# Binding an aromatic patch on a restriction endonuclease S subunit

This site on a bacterial restriction endonuclease subunit S poses a familiar chemical problem. Its helices expose phenylalanines and tyrosines, bordered by asparagines and an arginine, so a binder has to cover an oily surface without stranding the polar groups beside it.

Target sequence: MKLGDICTITSSKRIFASDYVDVGIPFYRSKEIIEKNRGEEVSSPLYISEEKFDVIKSKFGVPSKDDILLTSVGTIGIPYQVQSSDNFYFKDGNLTWLKDFTKSINPRFIYYFISNSFFRTYLNSICIGSSQAALKIFKTE

Starting minibinder, 69 residues: QSIEEILDALLKKGNAEEAIKYLASQAGGNSAKVFKRLLKLMDSPRGERIVARLAEDAPKAFFDFFISQ

Folding the sequences together gives this model.
Amino acid sequence: MKLGDICTITSSKRIFASDYVDVGIPFYRSKEIIEKNRGEEVSSPLYISEEKFDVIKSKFGVPSKDDILLTSVGTIGIPYQVQSSDNFYFKDGNLTWLKDFTKSINPRFIYYFISNSFFRTYLNSICIGSSQAALKIFKTE
Amino acid sequence: QSIEEILDALLKKGNAEEAIKYLASQAGGNSAKVFKRLLKLMDSPRGERIVARLAEDAPKAFFDFFISQ
């Protein structure tokens, strides 16, 4: 069984610096996800307009409750499970998005597995290129 | 005593290795049945706390069950 059989493993749509605004919907990078994993207040986030966010949401979807974001560049293997109170988008290329979990699997079980120190070590030992590619081919056979 | 009560008691005593052995014994040494029992535990708040403790206190064993599927 592959991890990709249990959930969709993907990325966000690219947001360009010209899309950043001073007030709007939070736009997270790996730094912000690491802060949220630690239970810390997010410091100095970027923002995108509500209009941009709404277009992305309607066309492609945005993170929703029980989705998992996983750091995949630099500091690799730090997960965050999206809460119902969350309303944000996130930077492509630095975070991997696990969503659309099968009904047979509680997403929180996958979170505990991904949070496991041996999984993080495993992920770091096999990642030579893209961590998203390594995750997609991860097999539980 | 239920499986949850036994696992919870073992984990509270810091006997995570014994909790893993007990869980395995209840599955007849079949890793697929162990995995199914772990998934079933997620159906209750108590069972979920047990799973979280197993992942934290017996991280290698927990990883091995998942990877074996």

All structures and binding changes here were predicted by computer, and none was observed experimentally. A script chose the binder mutations for each candidate and applied them to the parent sequence, meaning the best design up to that point.

## Helices 4 and 5 against the aromatic face

The first candidate changed A to M at position 52, which lay against target Y112, and F to Y at position 66, which touched target F109, I110, F113 and T140. Predicted affinity fell sharply, and no reliable complex emerged. Burying a hydroxyl among oily groups may have been costly, but either mutation could have been responsible.

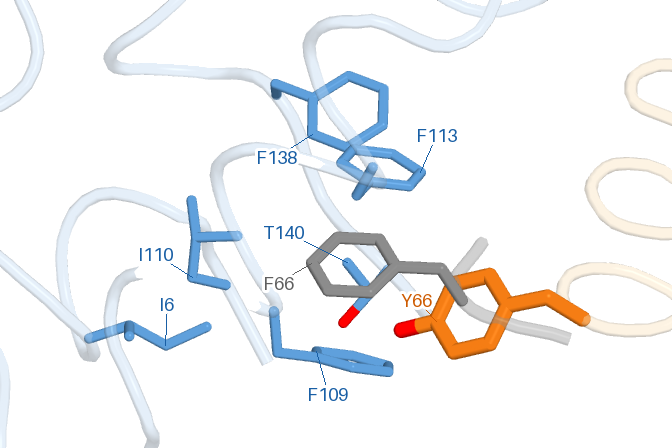
F to Y at position 66, overlaid on the parent's pose near target F109, I110 and F113, with the old side chain gray, the new one orange and target residues blue. Only one of the repeated predictions is pictured each time, with dashes for its possible hydrogen bonds; the text follows the consensus of the predictions, so the two can differ.

Next came F to I at position 66, in that same hydrophobic cluster, with S to N at position 68, which only grazed target T140 and E141. The pair was predicted to be very damaging and left the binding mode uncertain. A short, branched isoleucine may not have filled the ring's space, although it was not tested alone.

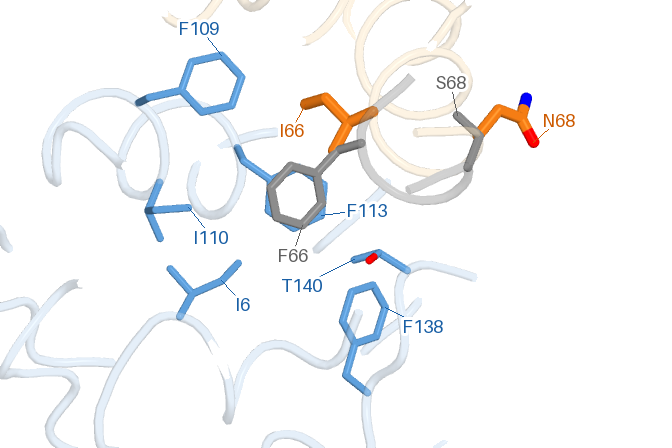
F to I at position 66 and S to N at position 68, overlaid on the parent's pose near target F109, F113 and T140.

The third candidate combined A to K at position 52, beside target Y112, with I to M at position 67, which rested on target F138. Predicted affinity rose, and this became the parent sequence. K52 kept the tyrosine contact, while M67 reached target F113, Y122 and I137. Methionine's flexibility plausibly suited that uneven surface, but the two contributions could not be separated.

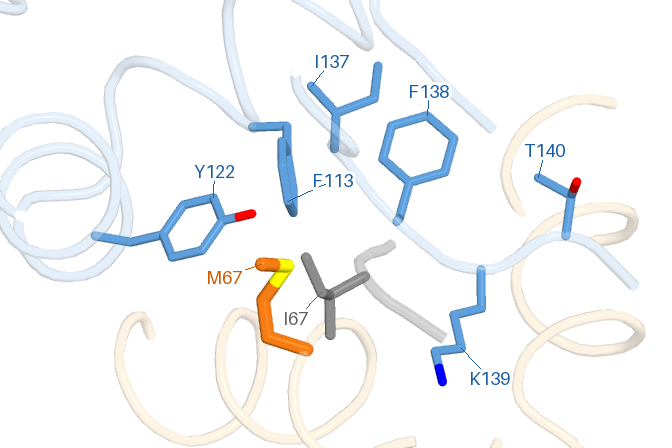
I to M at position 67, with target F113, Y122, I137 and F138.

F to Y at position 63 altered a ring that sat against target F118, F119 and Y122. It was predicted to be tolerated, with essentially no change, and was not kept. The tyrosine met the same residues, suggesting room for a hydroxyl but no obvious use for it.

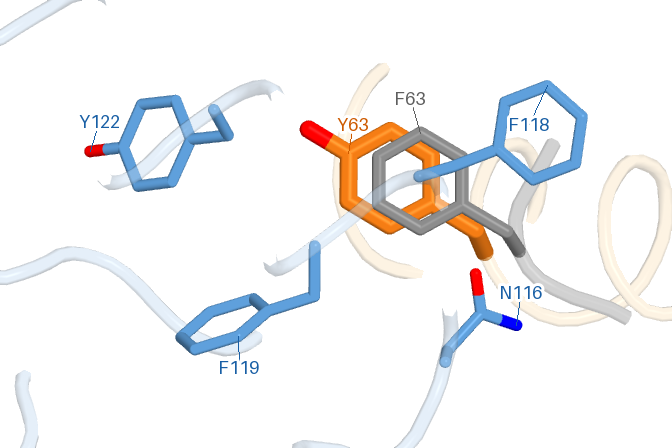
F to Y at position 63, with target F118, F119 and Y122.

F to L at position 63, in that aromatic cluster, was then paired with E to F at position 48. The glutamate had made a salt bridge to target R108 and a hydrogen bond to target Y112. Predicted affinity was far lower, with no dependable pose. Phenylalanine could supply neither polar interaction, and leucine offered less flat surface, so both were suspects.

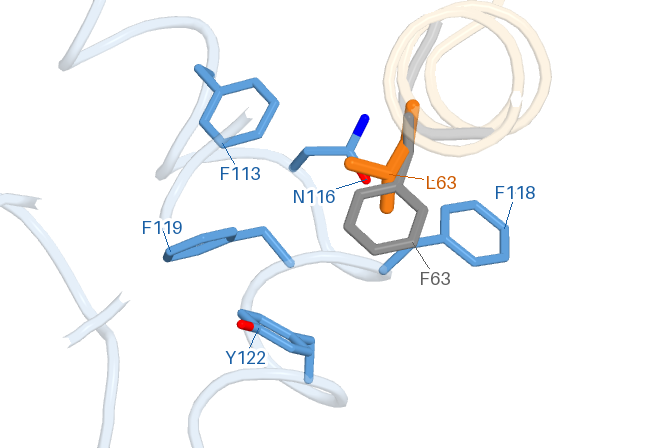
F to L at position 63, overlaid on the parent's pose near target F118, F119 and Y122.

## Around target R108 and Y112

Another candidate carried K to E at position 52, against target Y112, and A to L at position 61, which had no stable partner. Predicted affinity fell. E52 still touched the tyrosine and L61 stayed clear of the target, leaving the charge reversal as a plausible but unproven cause.

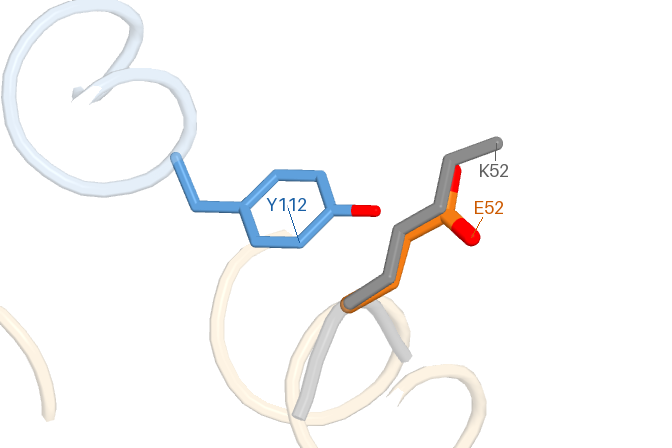
K to E at position 52, with target Y112.

K to M at position 52 put an uncharged chain of similar length at the contact with target Y112. This was predicted to be severely damaging, and the complex could not be modelled with confidence. The lysine apparently offered more than a hydrocarbon chain, though its contacts did not show what. The same methionine might have explained the first candidate's result.

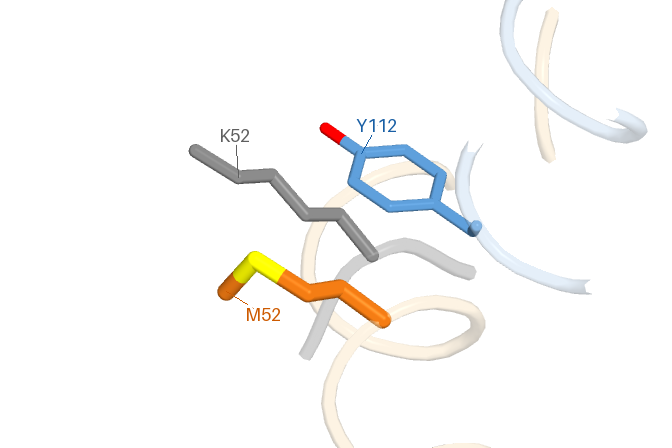
K to M at position 52, with target Y112.

E to R at position 48 and K to G at position 52 replaced the partner of target R108 and a neighbour of target Y112. Predicted affinity dropped steeply, again without a credible pose. Two facing arginines would be expected to repel, and glycine may also have loosened the binder's helix.

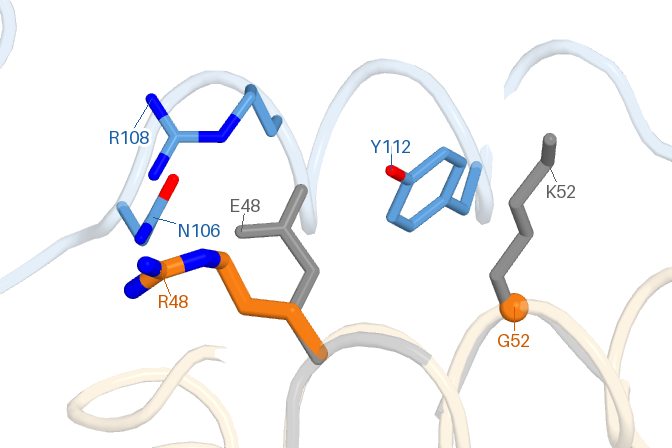
E to R at position 48 and K to G at position 52, overlaid on the parent's pose near target R108 and Y112.

The following candidate changed L to Q at position 39, which contacted target F109, and E to D at position 48, the acid bonded to target R108 and Y112. Predicted affinity was higher, so both were carried forward. D48 preserved the salt bridge and hydrogen bond. Q39 stayed on F109 and added a hydrogen bond to the backbone of target N106. An amide probably suited this boundary between ring and loop, although the shorter acid may have contributed.

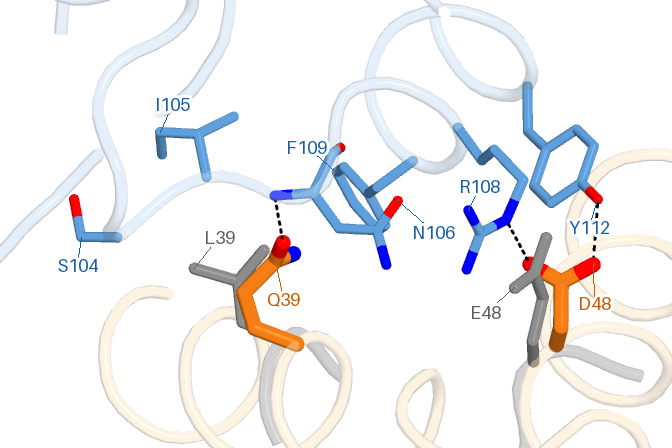
L to Q at position 39 and E to D at position 48, with target N106, R108, F109 and Y112.

## The two flanks of the patch

F to H at position 35 changed a ring lying on target I105, F109 and F138, and came with K to I at position 52, beside target Y112. Predicted affinity fell heavily, and the binder shifted. H35 bonded to the backbone of target S104 but left both phenylalanines, I52 remained on Y112, and binder Q39 lost its hold on N106 and F109. The new polar contact seemingly could not offset the disruption, whichever mutation caused it.

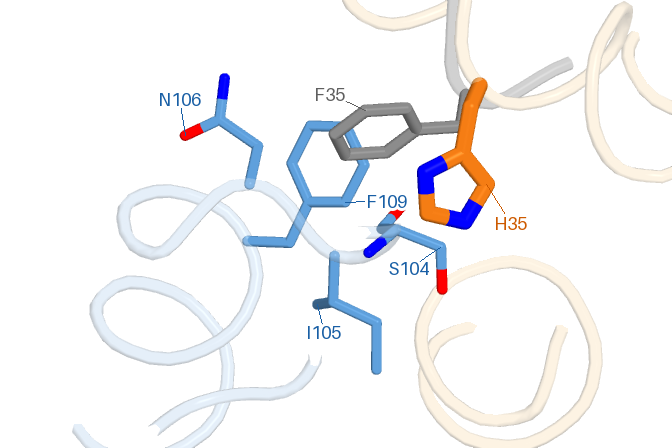
F to H at position 35, with the old binder overlaid on the new pose near target S104, I105 and F109.

F to Y at position 63, now among target F113, F118, F119 and Y122, returned alongside F to V at position 65, which had no lasting target contact. The combination was predicted to be advantageous and became the parent sequence. Y63 traded Y122 for target N116, V65 stayed off the interface, and binder Q39 gained a hydrogen bond to the backbone of target S104. Since the tyrosine alone had been neutral in an earlier parent, the gain may have depended on V65 or the changed background.

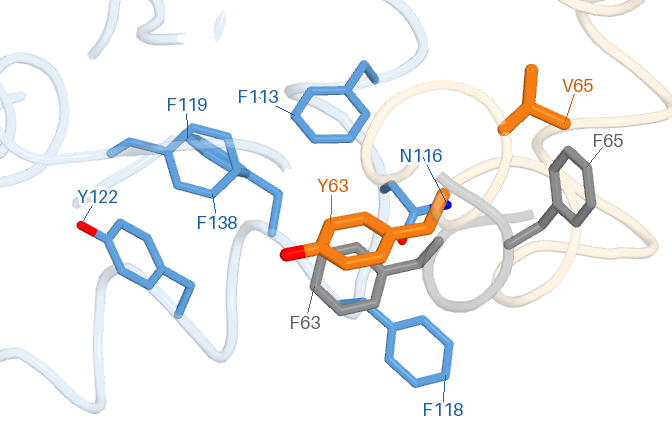
F to Y at position 63 and F to V at position 65, with target F113, N116, F118 and F119.

M to L at position 42 concerned a side chain nestled among target N106, R108, F109 and Y112. Predicted affinity rose, and the mutation was retained. Leucine touched the same residues, while binder D43 and the backbone of Q39 formed new hydrogen bonds to N106. The more compact side chain probably let helix 3 settle against that loop.

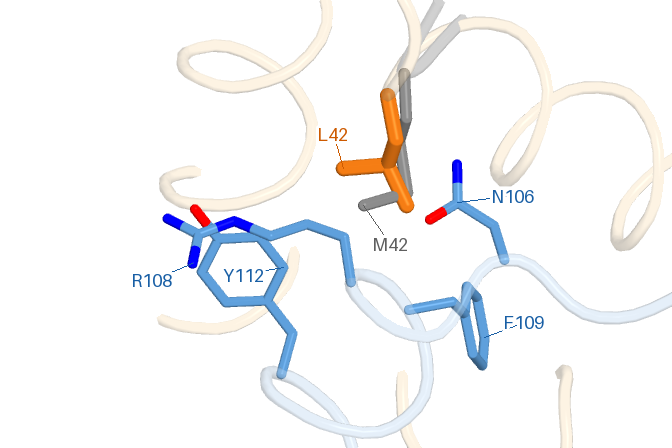
M to L at position 42, with target N106, R108, F109 and Y112.

K to E at position 52, still against target Y112, was then tried by itself. Predicted affinity was lower. The tyrosine contact survived, but binder D43 lost its bond to target N106. This isolated a preference for lysine over glutamate, perhaps electrostatic, since binder D48 lay just one helical turn away.

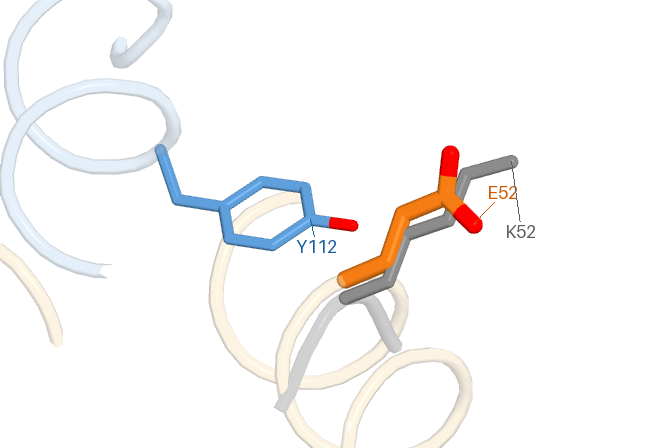
K to E at position 52, with target Y112.

## Helix 3 and the anchoring side chains

One candidate joined F to V at position 35, on target I105 and F109, with Q to I at position 69, next to target M1. The pair was predicted to be damaging. I69 kept its contact and added a backbone hydrogen bond to target T140, but V35 no longer reached I105, and the bond from binder D43 to target N106 disappeared. Reduced coverage by valine was a reasonable guess at the cause.

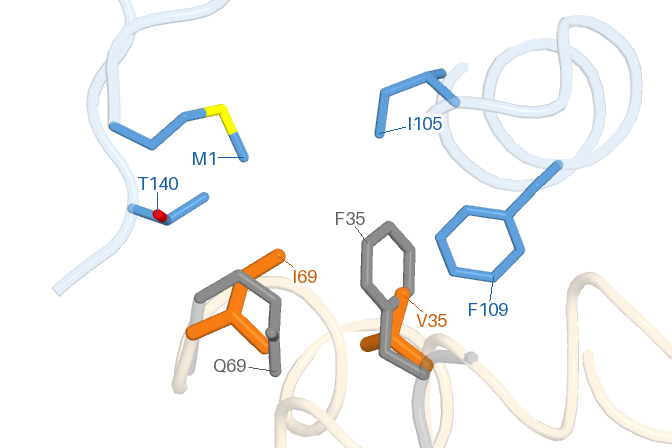
F to V at position 35 and Q to I at position 69, with target M1, I105, F109 and T140.

L to F at position 42 placed a ring where leucine had met target N106, R108, F109 and Y112. Predicted affinity fell a long way. The ring touched the same residues, but binder Q39 lost its side-chain packing on N106 and F109 and the hydrogen bond from its backbone to N106. The extra bulk likely propped helix 3 away.

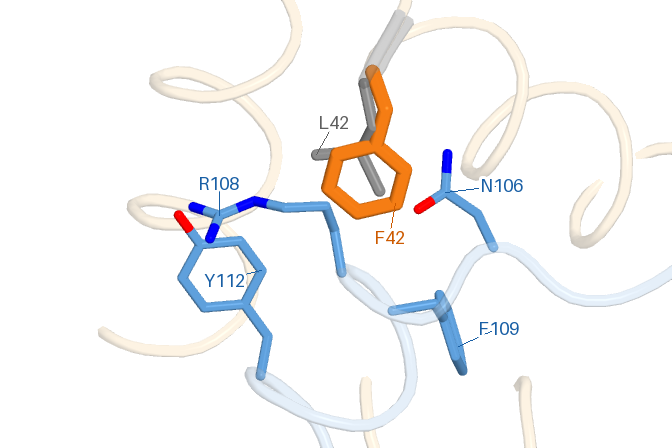
L to F at position 42, with target N106, R108, F109 and Y112.

D to N at position 43 removed the charge from a side chain hydrogen-bonded to target N106. Despite the similar shape, predicted affinity was much lower. N43 only brushed N106, and binder Q39 and F62 both came off target F109. A carboxylate is the stronger hydrogen-bond acceptor and may have steadied this whole edge.

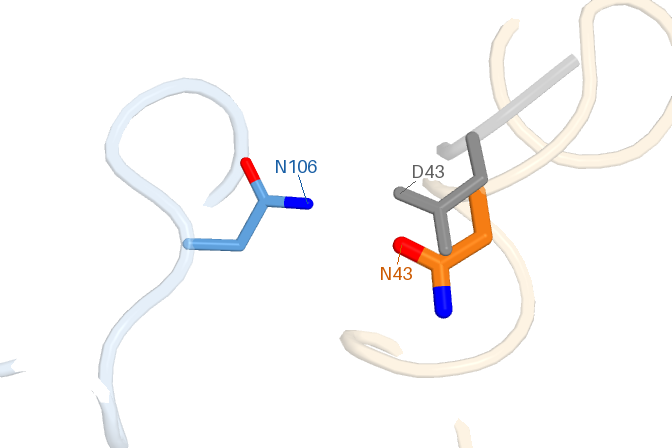
D to N at position 43, with target N106.

Q to K at position 39 replaced the amide bonded to the backbone of target S104 and N106. With it came F to P at position 66, whose ring touched target M1, I6, F109, I110, F113 and T140. Predicted affinity plunged, and no trustworthy pose remained. Proline probably distorted helix 5 besides removing the ring, and lysine could not copy the amide's bonding pattern.

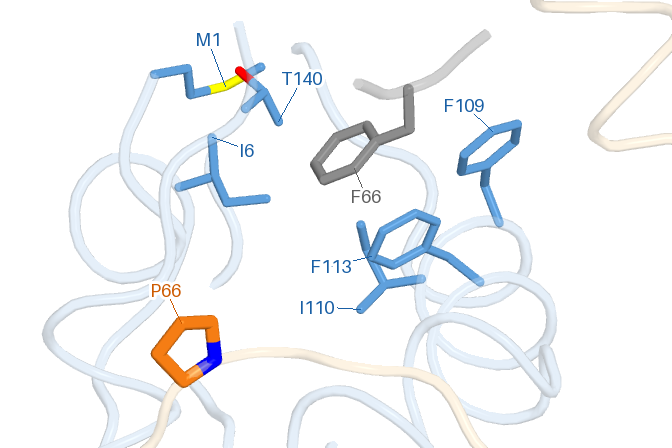
F to P at position 66, overlaid on the parent's pose near target I6, F109, I110 and F113.

D to F at position 48 removed the acid paired with target R108 and Y112, while Y to V at position 63 removed the ring against target F113, N116, F118 and F119. Together they were predicted to be highly damaging, with no well-defined complex. Either loss could have been enough.

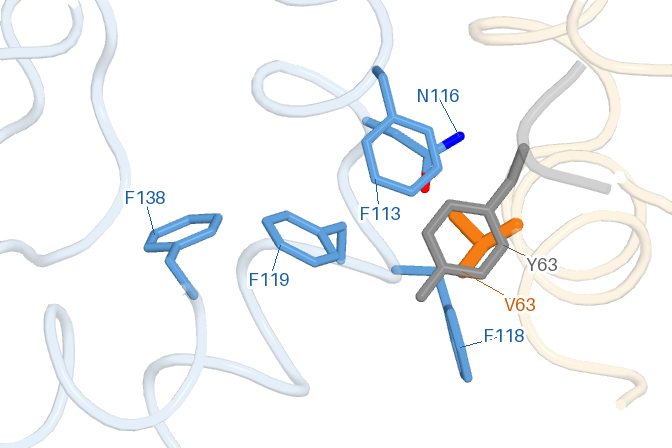
Y to V at position 63, overlaid on the parent's pose near target F113, N116, F118 and F119.

## The whole interface

The best design was the candidate that introduced L42, and it also carried Q39, D48, K52, Y63, V65 and M67. Its predicted affinity was far higher than the starting design's, and its interface was modelled with confidence.

Final sequence: QSIEEILDALLKKGNAEEAIKYLASQAGGNSAKVFKRLQKLLDSPRGDRIVKRLAEDAPKAFYDVFMSQ

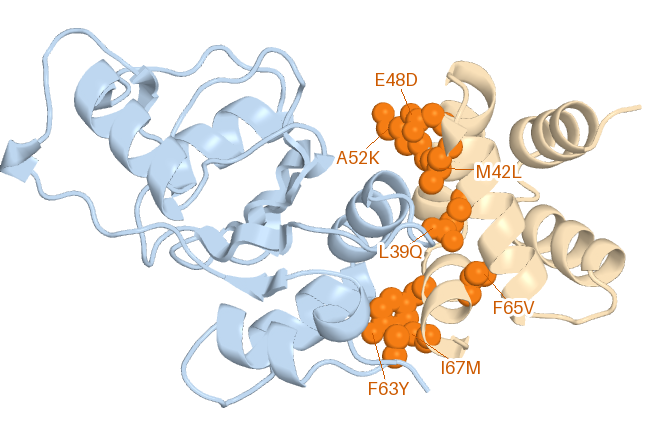
The final complex, with the target pale blue, the binder pale orange and side chains that differ from the start as orange spheres.

The predictions favored a hydrophobic centre, with binder F35, L38, F62 and F66 covering target F109, an aromatic ring at position 63 against target F118 and F119, and methionine at 67 near target F113. Position 42 did best with leucine, ahead of methionine and the bulkier phenylalanine.

At the rim, they favored glutamine at 39 and aspartate at 43 for the target's S104 to N106 loop, an acid at 48 for target R108 and Y112, and lysine at 52. The clearest things to avoid were phenylalanine at 42, asparagine at 43, and methionine or glutamate at 52. Losing the acid at 48 or the rings at 35, 63 and 66 was also disfavored, though that evidence came only from paired mutations.